# Replacements in a minibinder against a Pseudomonas phosphatase-domain protein

The starting design was a 64-residue minibinder with three helices, set against a mostly helical patch of a tyrosine specific protein phosphatases domain-containing protein from Pseudomonas. Nothing was measured: every structure and outcome here was a computational prediction.

Target sequence: MLIRTCAHGVNPSIDDLTGPYPRIAFVSASNAMIVPQQVNHKLLLVGADDISMDAIPRLAQWALQLPAPFSNAFKRLYLHQSADSGYPAAPMAIEDALKILAFIDLHQRIRSQELIISCEYGKSRSVTVAGMLGPIMAFRSASEPHTPNAWVKHLMQVAMHKQSEVVEKW

Starting design: SKTEEEKIEILEEIIELAIEEAEEAGYKEMAEELRAILEELRSNPNATYRGARNEVYAVYEKYA

Co-folded model of the target and the binder:
């Protein structure tokens, strides 16, 4: 399966993200609260803002990388607190990473030809996930620098390790 | 911009979700502490959004 990355802009509509290929779209956390996270078998919305790891407080890093009882309600609490401060945003949580892996696994099993991973600018969140999936072909419109998101990378690593532990127990 | 009452309503929903998550994971003491915060928030007309939010953060810090 070929993995492609691209930009989808600020506040894309469902129609903007809908196409012939399956897509994982990183959208703002505040927008993800309005729409279903998995719209259909071809579209996964991930409500996670591009927040650098060093900007995430230690408690939040611990809570967001742990499964229940921590990550889902804590992410909503984080978003609500940041909204109260005037800038609604939330970082990725471990449940987001697990959903990404499950969506990729689904499309590998049904032998989809291509899968798109996109974010606002196509430079950080999407490229970080795509770079962890082994050899990929990145689709880009310009020769712009990529800035991997360390927090997204960390959560994807934690999620991949948890999947590996489950398989090894069989 | 949200009012104090709207912020409290959203926080109550978040605490309800947190209680459900804690119970499903077997964290019964955590769930009971969160319920106490929720009950205080609902019954005390002087309860504040920031006060209750800080208490919820303290519960997460205790069990993390």
């Amino acid at each position: 399966m070929l993995i492609r990355t691209c930009a989808h802009g600020v506040n894309p509509s469902i129609d903007d993200l809908t196409g012939p290929y399956p897509r994982i779209a990183f959208v703002s956390a505040s927008n993800a609260m309005i729409v279903p996270q998995q719209v259909n078998h071809k579209l996964l919305l991930v409500g996670a803002d591009d927040i650098s790891m060093d900007a995430i407080p230690r408690l939040a890093q611990w809570a967001l990388q742990l499964p229940a009882p921590f990550s889902n309600a804590f992410k909503r609490l984080y978003l609500h607190q940041s909204a109260d401060s005037g800038y609604p945003a939330a970082p990725m949580a471990i449940e987001d990473a697990l959903k990404i892996l499950a969506f990729i696994d689904l499309h590998q099993r049904i032998r989809s030809q291509e899968l798109i991973i996109s974010c606002e600018y196509g430079k950080s969140r999407s490229v970080t996930v795509a770079g962890m999936l082994g050899p990929i072909m990145a689709f880009r419109s310009a020769s712009e620098p990529h800035t991997p998101n360390a927090w997204v990378k960390h959560l994807m690593q934690v999620a991949m390790h948890k999947q590996s532990e489950v398989v090894e127990k069989w | 911009s949200k009012t104090e009452e709207e912020k409290i309503e959203i926080l109550e929903e978040i605490i309800e979700l947190a209680i459900e998550e804690a119970e499903e994971a077997g964290y019964k003491e955590m769930a009971e502490e969160l319920r106490a915060i929720l009950e205080e928030l609902r019954s005390n007309p002087n309860a504040t959004y920031r006060g209750a939010r800080n208490e919820v953060y303290a519960v997460y810090e205790k069990y993390a």

Helices 1 and 3 made most of the contacts. In the middle, binder I14, Y57 and Y60 gathered around target L77. At one end, binder K7, R50 and R53 formed salt bridges with target D84. At the other, binder Y27 and M30 rested on target F70.

## Y57E and Y60I

Both binder tyrosines lay against target F74 and L77. Y57 also hydrogen-bonded to target Q81, and Y60 reached target F70. With these replacements, the predicted interaction lost much of its strength against the starting design, the first baseline. No reliable pose emerged, plausibly because two rings were lost and a charge was placed beside hydrophobic side chains.

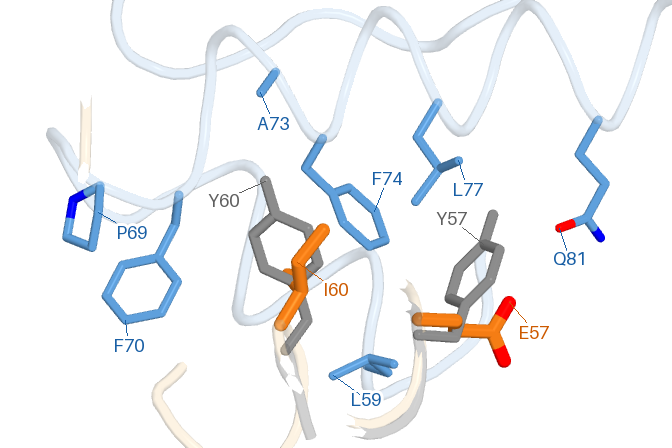
Y57E and Y60I overlaid on the baseline pose near target F74, L77 and Q81, with old side chains gray, new ones orange and target residues blue. These views use one predicted model apiece and draw its polar contacts as dashes; a bond that most other predictions lack is treated as absent in the text.

## R53A and A64V

Binder R53 touched target Q81 and paired with target D84, while A64 met target W62. This design was predicted to perform far worse than the baseline and could not be placed confidently. The lost salt bridge was a likely cause, although the bulkier valine may have contributed.

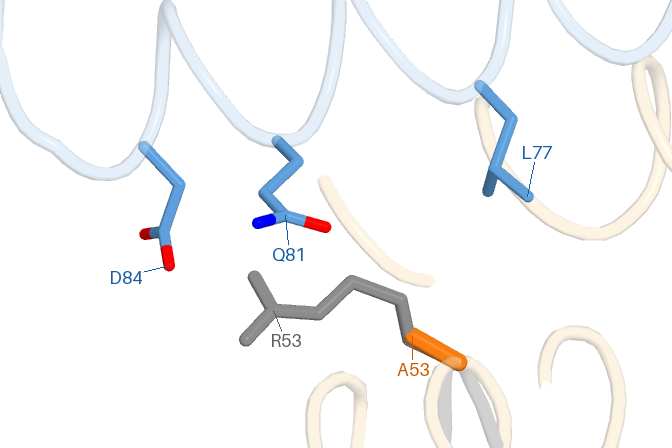
R53A overlaid on the baseline pose near target Q81 and D84.

## E21T and Y49W

Binder E21 hydrogen-bonded to target N72 and the backbone of target A73, and Y49 leaned on target H80 and D84. The variant was modelled as a much weaker binder, with no settled position. Threonine was probably too short to keep those bonds, but its effect could not be separated from tryptophan's.

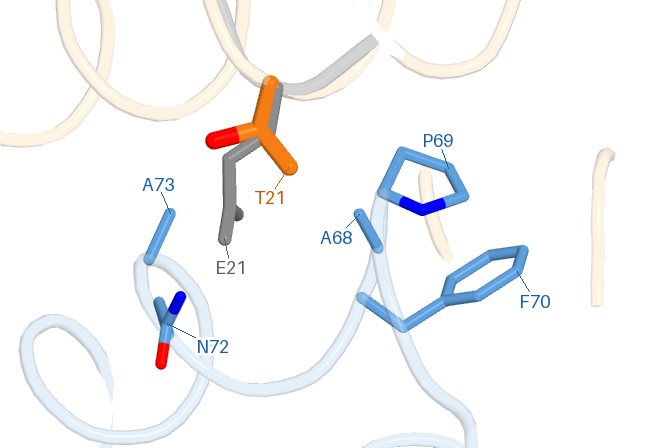
E21T overlaid on the baseline pose near target P69, N72 and A73.

## L17V, A18L and Y60E

Binder L17 contacted target N72 and A73, A18 grazed target A73, and Y60 covered target F70, F74 and L77. In the prediction, this set underperformed the baseline. The binder sat differently, with V17 on target A73, L18 on target P69 and A73, and E60 on target P69. Glutamate likely suited the tyrosine's hydrophobic site poorly.

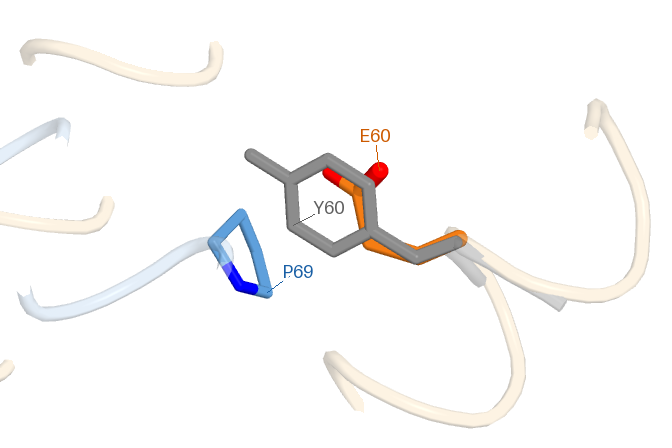
Y60E near target P69, with the old binder overlaid on the new pose.

## L17E, Y27F and Y57M

Binder L17 sat on target N72 and A73, Y27 on target F70, and Y57 on target F74, L77 and Q81. Owing to these replacements, the modelled complex weakened greatly, and its arrangement became uncertain. A charge at position 17 and the loss of the ring at 57 could each have spoiled the packing.

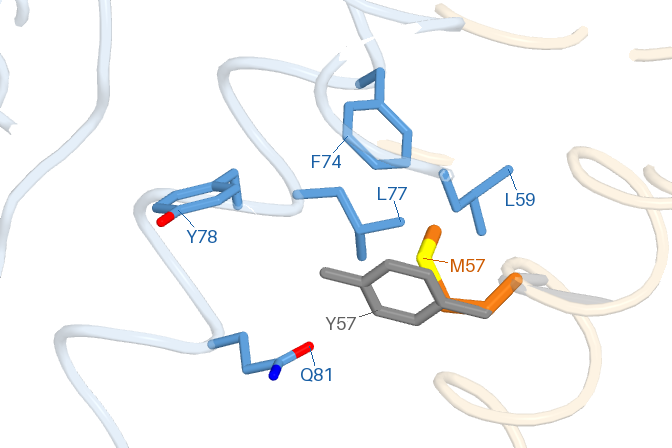
Y57M overlaid on the baseline pose near target F74, L77 and Q81.

## K7S, Y27F and Y49H

Binder K7 and Y49 both engaged target H80 and D84, while Y27 met target F70. According to the model, the replacements sharply decreased binding and left no dependable pose. Serine could not preserve lysine's salt bridge, but that loss was not necessarily the cause.

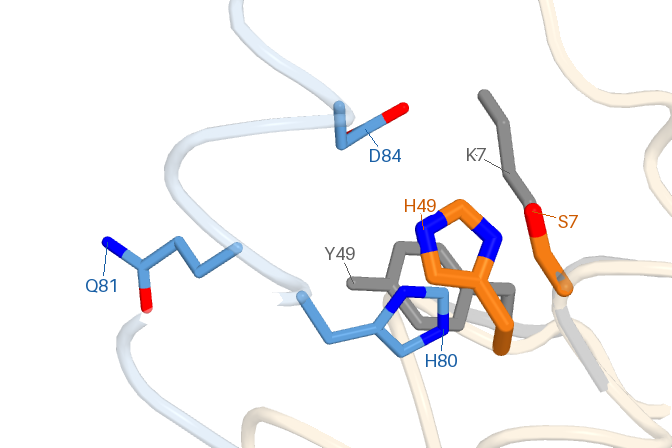
K7S and Y49H overlaid on the baseline pose near target H80 and D84.

## K7Q and Y49D

Binder K7 had a backbone hydrogen bond with target H80 as well as its salt bridge to target D84, and Y49 touched both residues. The predicted interaction gained strength, and this design became the baseline.

Binder Q7 still touched target H80, and D49 hydrogen-bonded to it. Binder L17 reached target R76, and the hydrogen bond to target Q81 passed from binder Y57 to R53. The new contacts may have outweighed the lost salt bridge.

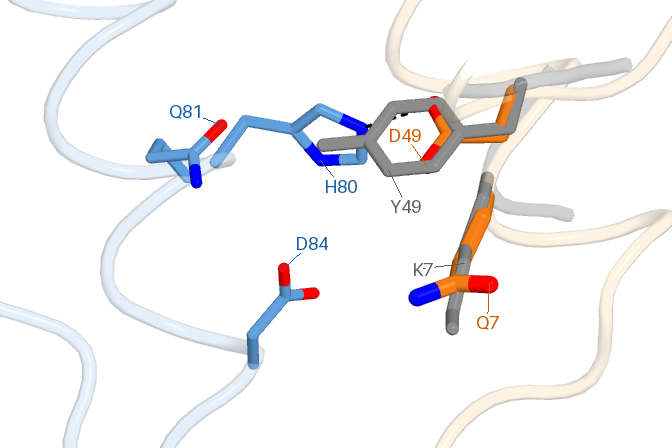
K7Q and Y49D beside target H80, Q81 and D84.

## A25P and Y60W

Binder A25 rested on target P69, and Y60 now lay against target L59, F74 and L77. The variant was predicted to perform far worse than the baseline. P25 made no lasting contact, while W60 left target L77 and met target W62, F70, A73 and F74. Proline may have disturbed helix 1, and tryptophan may have been too large for the tyrosine's place.

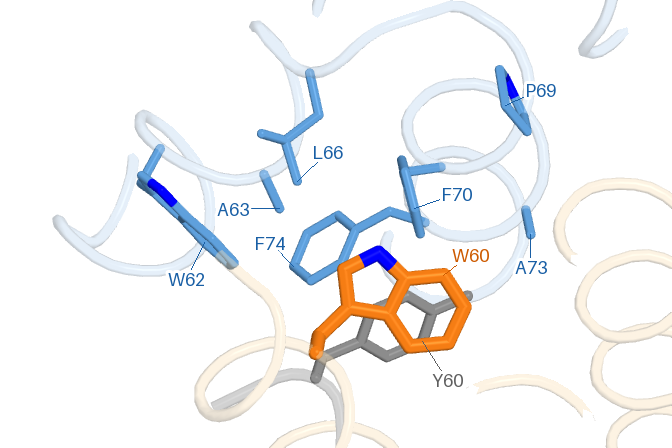
Y60W among target W62, F70, A73 and F74.

## Y27A and V56N

Binder Y27 covered target F70, and V56 just brushed target L77. This design was computed to be a much weaker binder, without a trustworthy pose. Removing a ring and adding a polar amide probably both eroded hydrophobic packing.

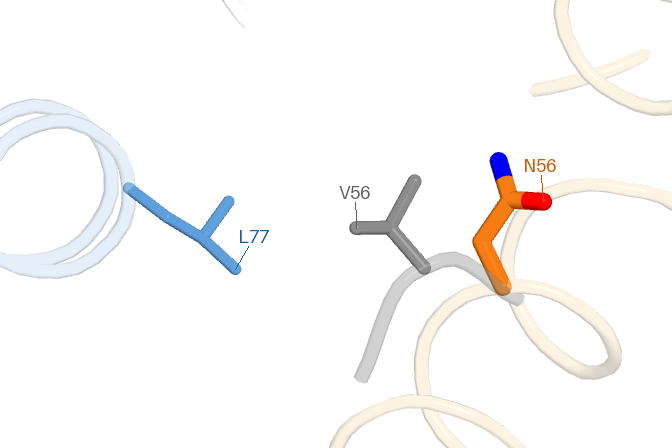
V56N overlaid on the baseline pose near target L77.

## L11V and L17R

Binder L11 touched target H80, and L17 met target N72, A73 and R76. The pair fell far below the baseline in predicted binding, and its placement was unresolved. The new arginine may have been repelled by target R76.

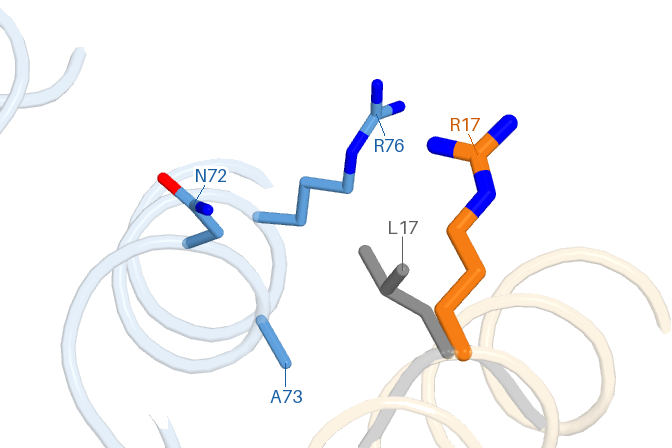
L17R overlaid on the baseline pose near target N72, A73 and R76.

## L17F and A25Y

Aromatic rings replaced binder L17, beside target N72, A73 and R76, and binder A25, beside target P69. The modelled complex weakened greatly. Both rings kept those partners, but despite some gains elsewhere, binder Q7 lost target H80, Y60 lost target L77, and R53 lost its hydrogen bond to target Q81. Binder D49 also approached the like-charged target D84. The added bulk seemingly shifted the whole interface.

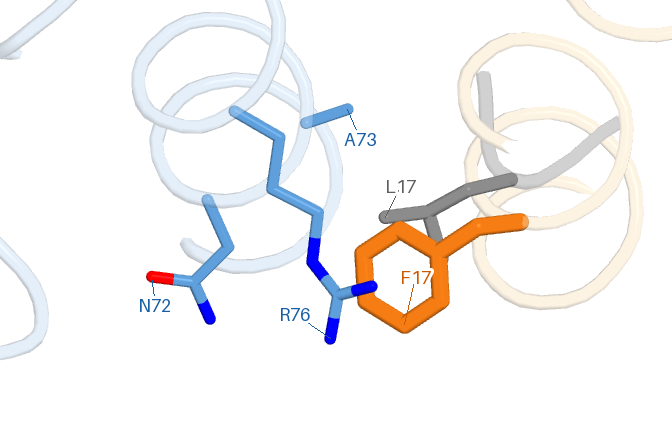
L17F beside target N72, A73 and R76.

## A25S and L34F

Binder A25 contacted target P69, whereas L34, in helix 2, had no consistent target partner. According to the model, these replacements increased binding, and both were carried forward. S25 only skimmed target P69 and F70, and F34 made no steady contact, so the contacts did not explain the gain.

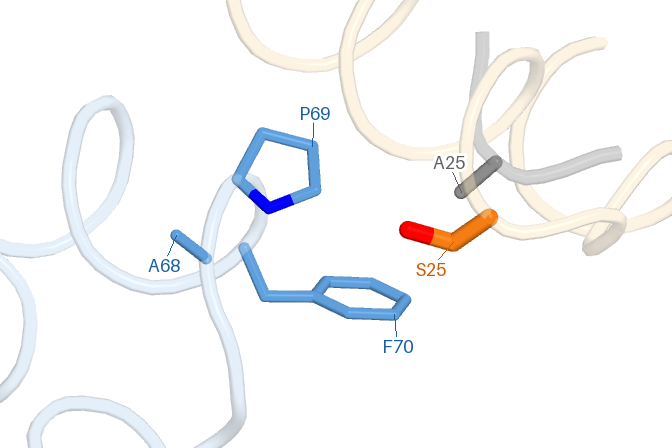
A25S beside target A68, P69 and F70.

## Q7E and I14D

Binder Q7 touched target H80, and I14 nestled among target R76, L77 and H80. The predicted interaction lost much of its strength, and no convincing pose remained. Burying aspartate beside a leucine was the likelier problem, since a charged group is costly to remove from water.

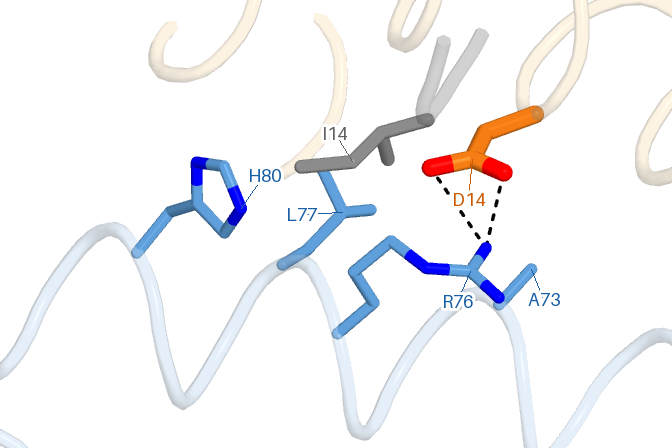
I14D beside target R76, L77 and H80.

## L17V, N54D and Y63F

Binder L17 lay on target N72 and A73, N54 had no regular target contact, and Y63 grazed target W62. The variant was predicted to perform better and became the baseline.

V17 only brushed target R76, and contacts at 54 and 63 were unchanged. Binder E21 left target N72 and formed a salt bridge with target R76, while A22 gained target F70, E24 gained target P69, and Q7 lost target H80. The smaller valine may have let helix 1 resettle, though no design isolated it. Its earlier pairing with A18L and Y60E had fared worse, showing how much accompanying replacements could matter.

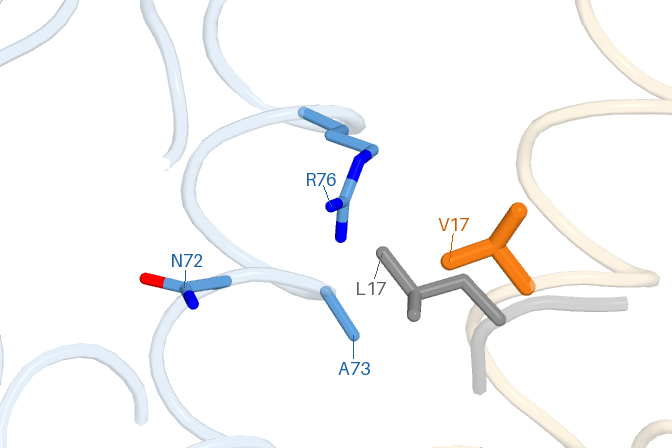
L17V beside target N72, A73 and R76.

## E24R, F63H and A64T

Binder E24 rested on target P69, while A64 and, more faintly, F63 touched target W62. This design was expected to be a far weaker binder and had no reliable placement. More polar side chains may have suited the tryptophan poorly, or the charge reversal may have hurt.

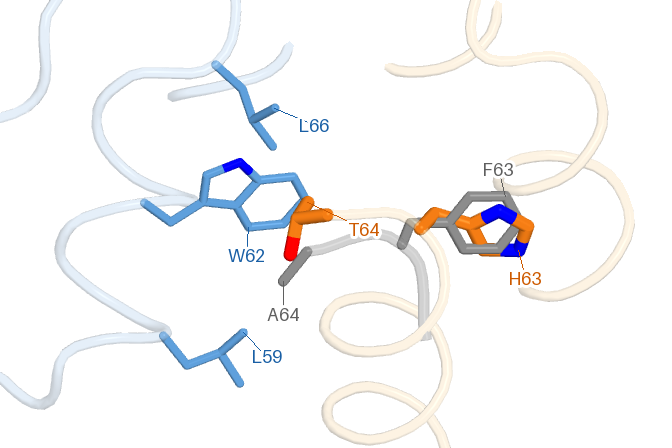
F63H and A64T overlaid on the baseline pose near target L59, W62 and L66.

## I10V and R53M

Binder I10 and R53 both touched target H80, and R53 also bonded to target Q81 and D84. The pair greatly underperformed the baseline in the prediction, leaving the pose uncertain. Methionine could not reproduce arginine's polar bonds, a likely cost shared with R53A.

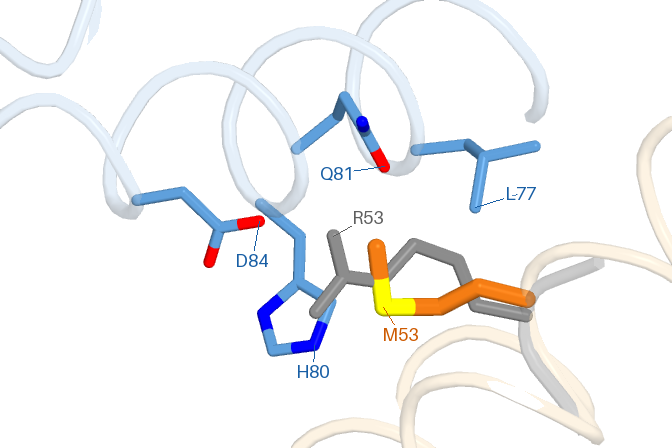
R53M overlaid on the baseline pose near target H80, Q81 and D84.

## A18L and E24Y

Binder A18 lightly touched target F70 and A73, and E24 met target P69. With these replacements, the computed complex weakened sharply. L18 pressed against target F70 and A73, but Y24 held no contact. Binder E21 lost its bonds to target A73 and R76, and S25 lost one to the backbone of target P67. Leucine may have wedged helix 1 away.

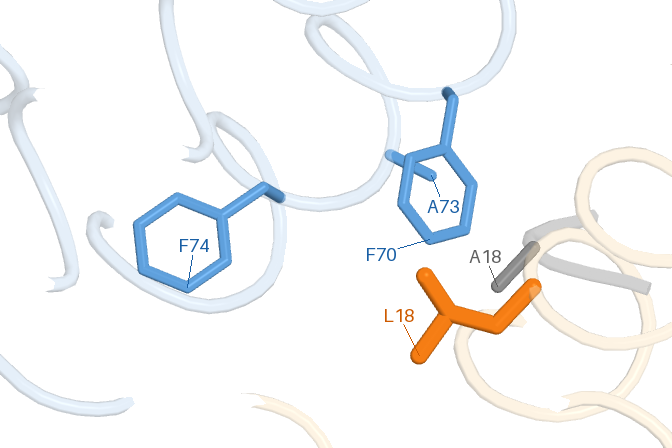
A18L beside target F70, A73 and F74.

## L11I and Y57S

Binder L11 skimmed target L77 and H80, while Y57 lay across target F74, L77 and Q81. According to the model, binding decreased greatly. I11 now contacted target W62, which S57 scarcely reached, and binder E24, S25 and Y27 lost contacts around the target's loop. Without the central ring, the binder apparently slid to another position.

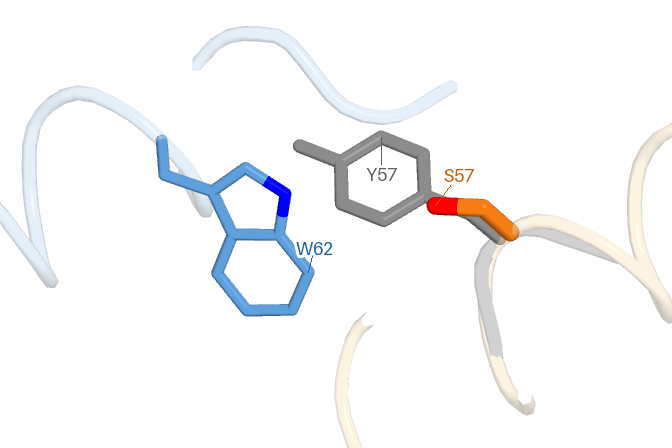
Y57S near target W62, with the old binder overlaid on the new pose.

## The final design

The best design carried K7Q, L17V, A25S, L34F, Y49D, N54D and Y63F. It was predicted to bind far better than the start, with a confidently modelled interface.

Final sequence: SKTEEEQIEILEEIIEVAIEEAEESGYKEMAEEFRAILEELRSNPNATDRGARDEVYAVYEKFA

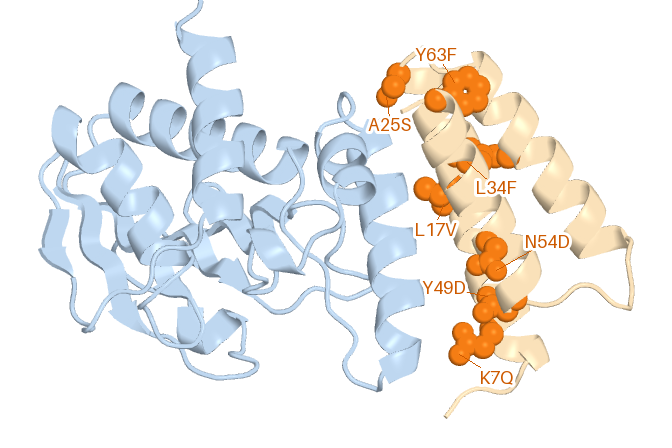
The final complex, with the target pale blue, the binder pale orange and side chains that differ from the start as orange spheres.

## What this target wanted

The predictions favored tyrosines at binder positions 57 and 60 over target F74 and L77, with Y27, M30 and F34 around target F70 and hydrophobic I10 and I14 against target H80. Polar anchors flanked this core. At one end, binder D49 hydrogen-bonded to target H80, and binder R50 and R53 paired with target D84. At the other, binder E21 paired with target R76, and S25 hydrogen-bonded to the backbone of target P67, A68 and F70.

Small side chains were favored at binder positions 17, 18 and 25. The predictions disfavored designs that added bulk there, put charge at 14, 17, 57 or 60, or removed R53 or the central tyrosines. Because replacements always came in groups, these preferences remained inferences.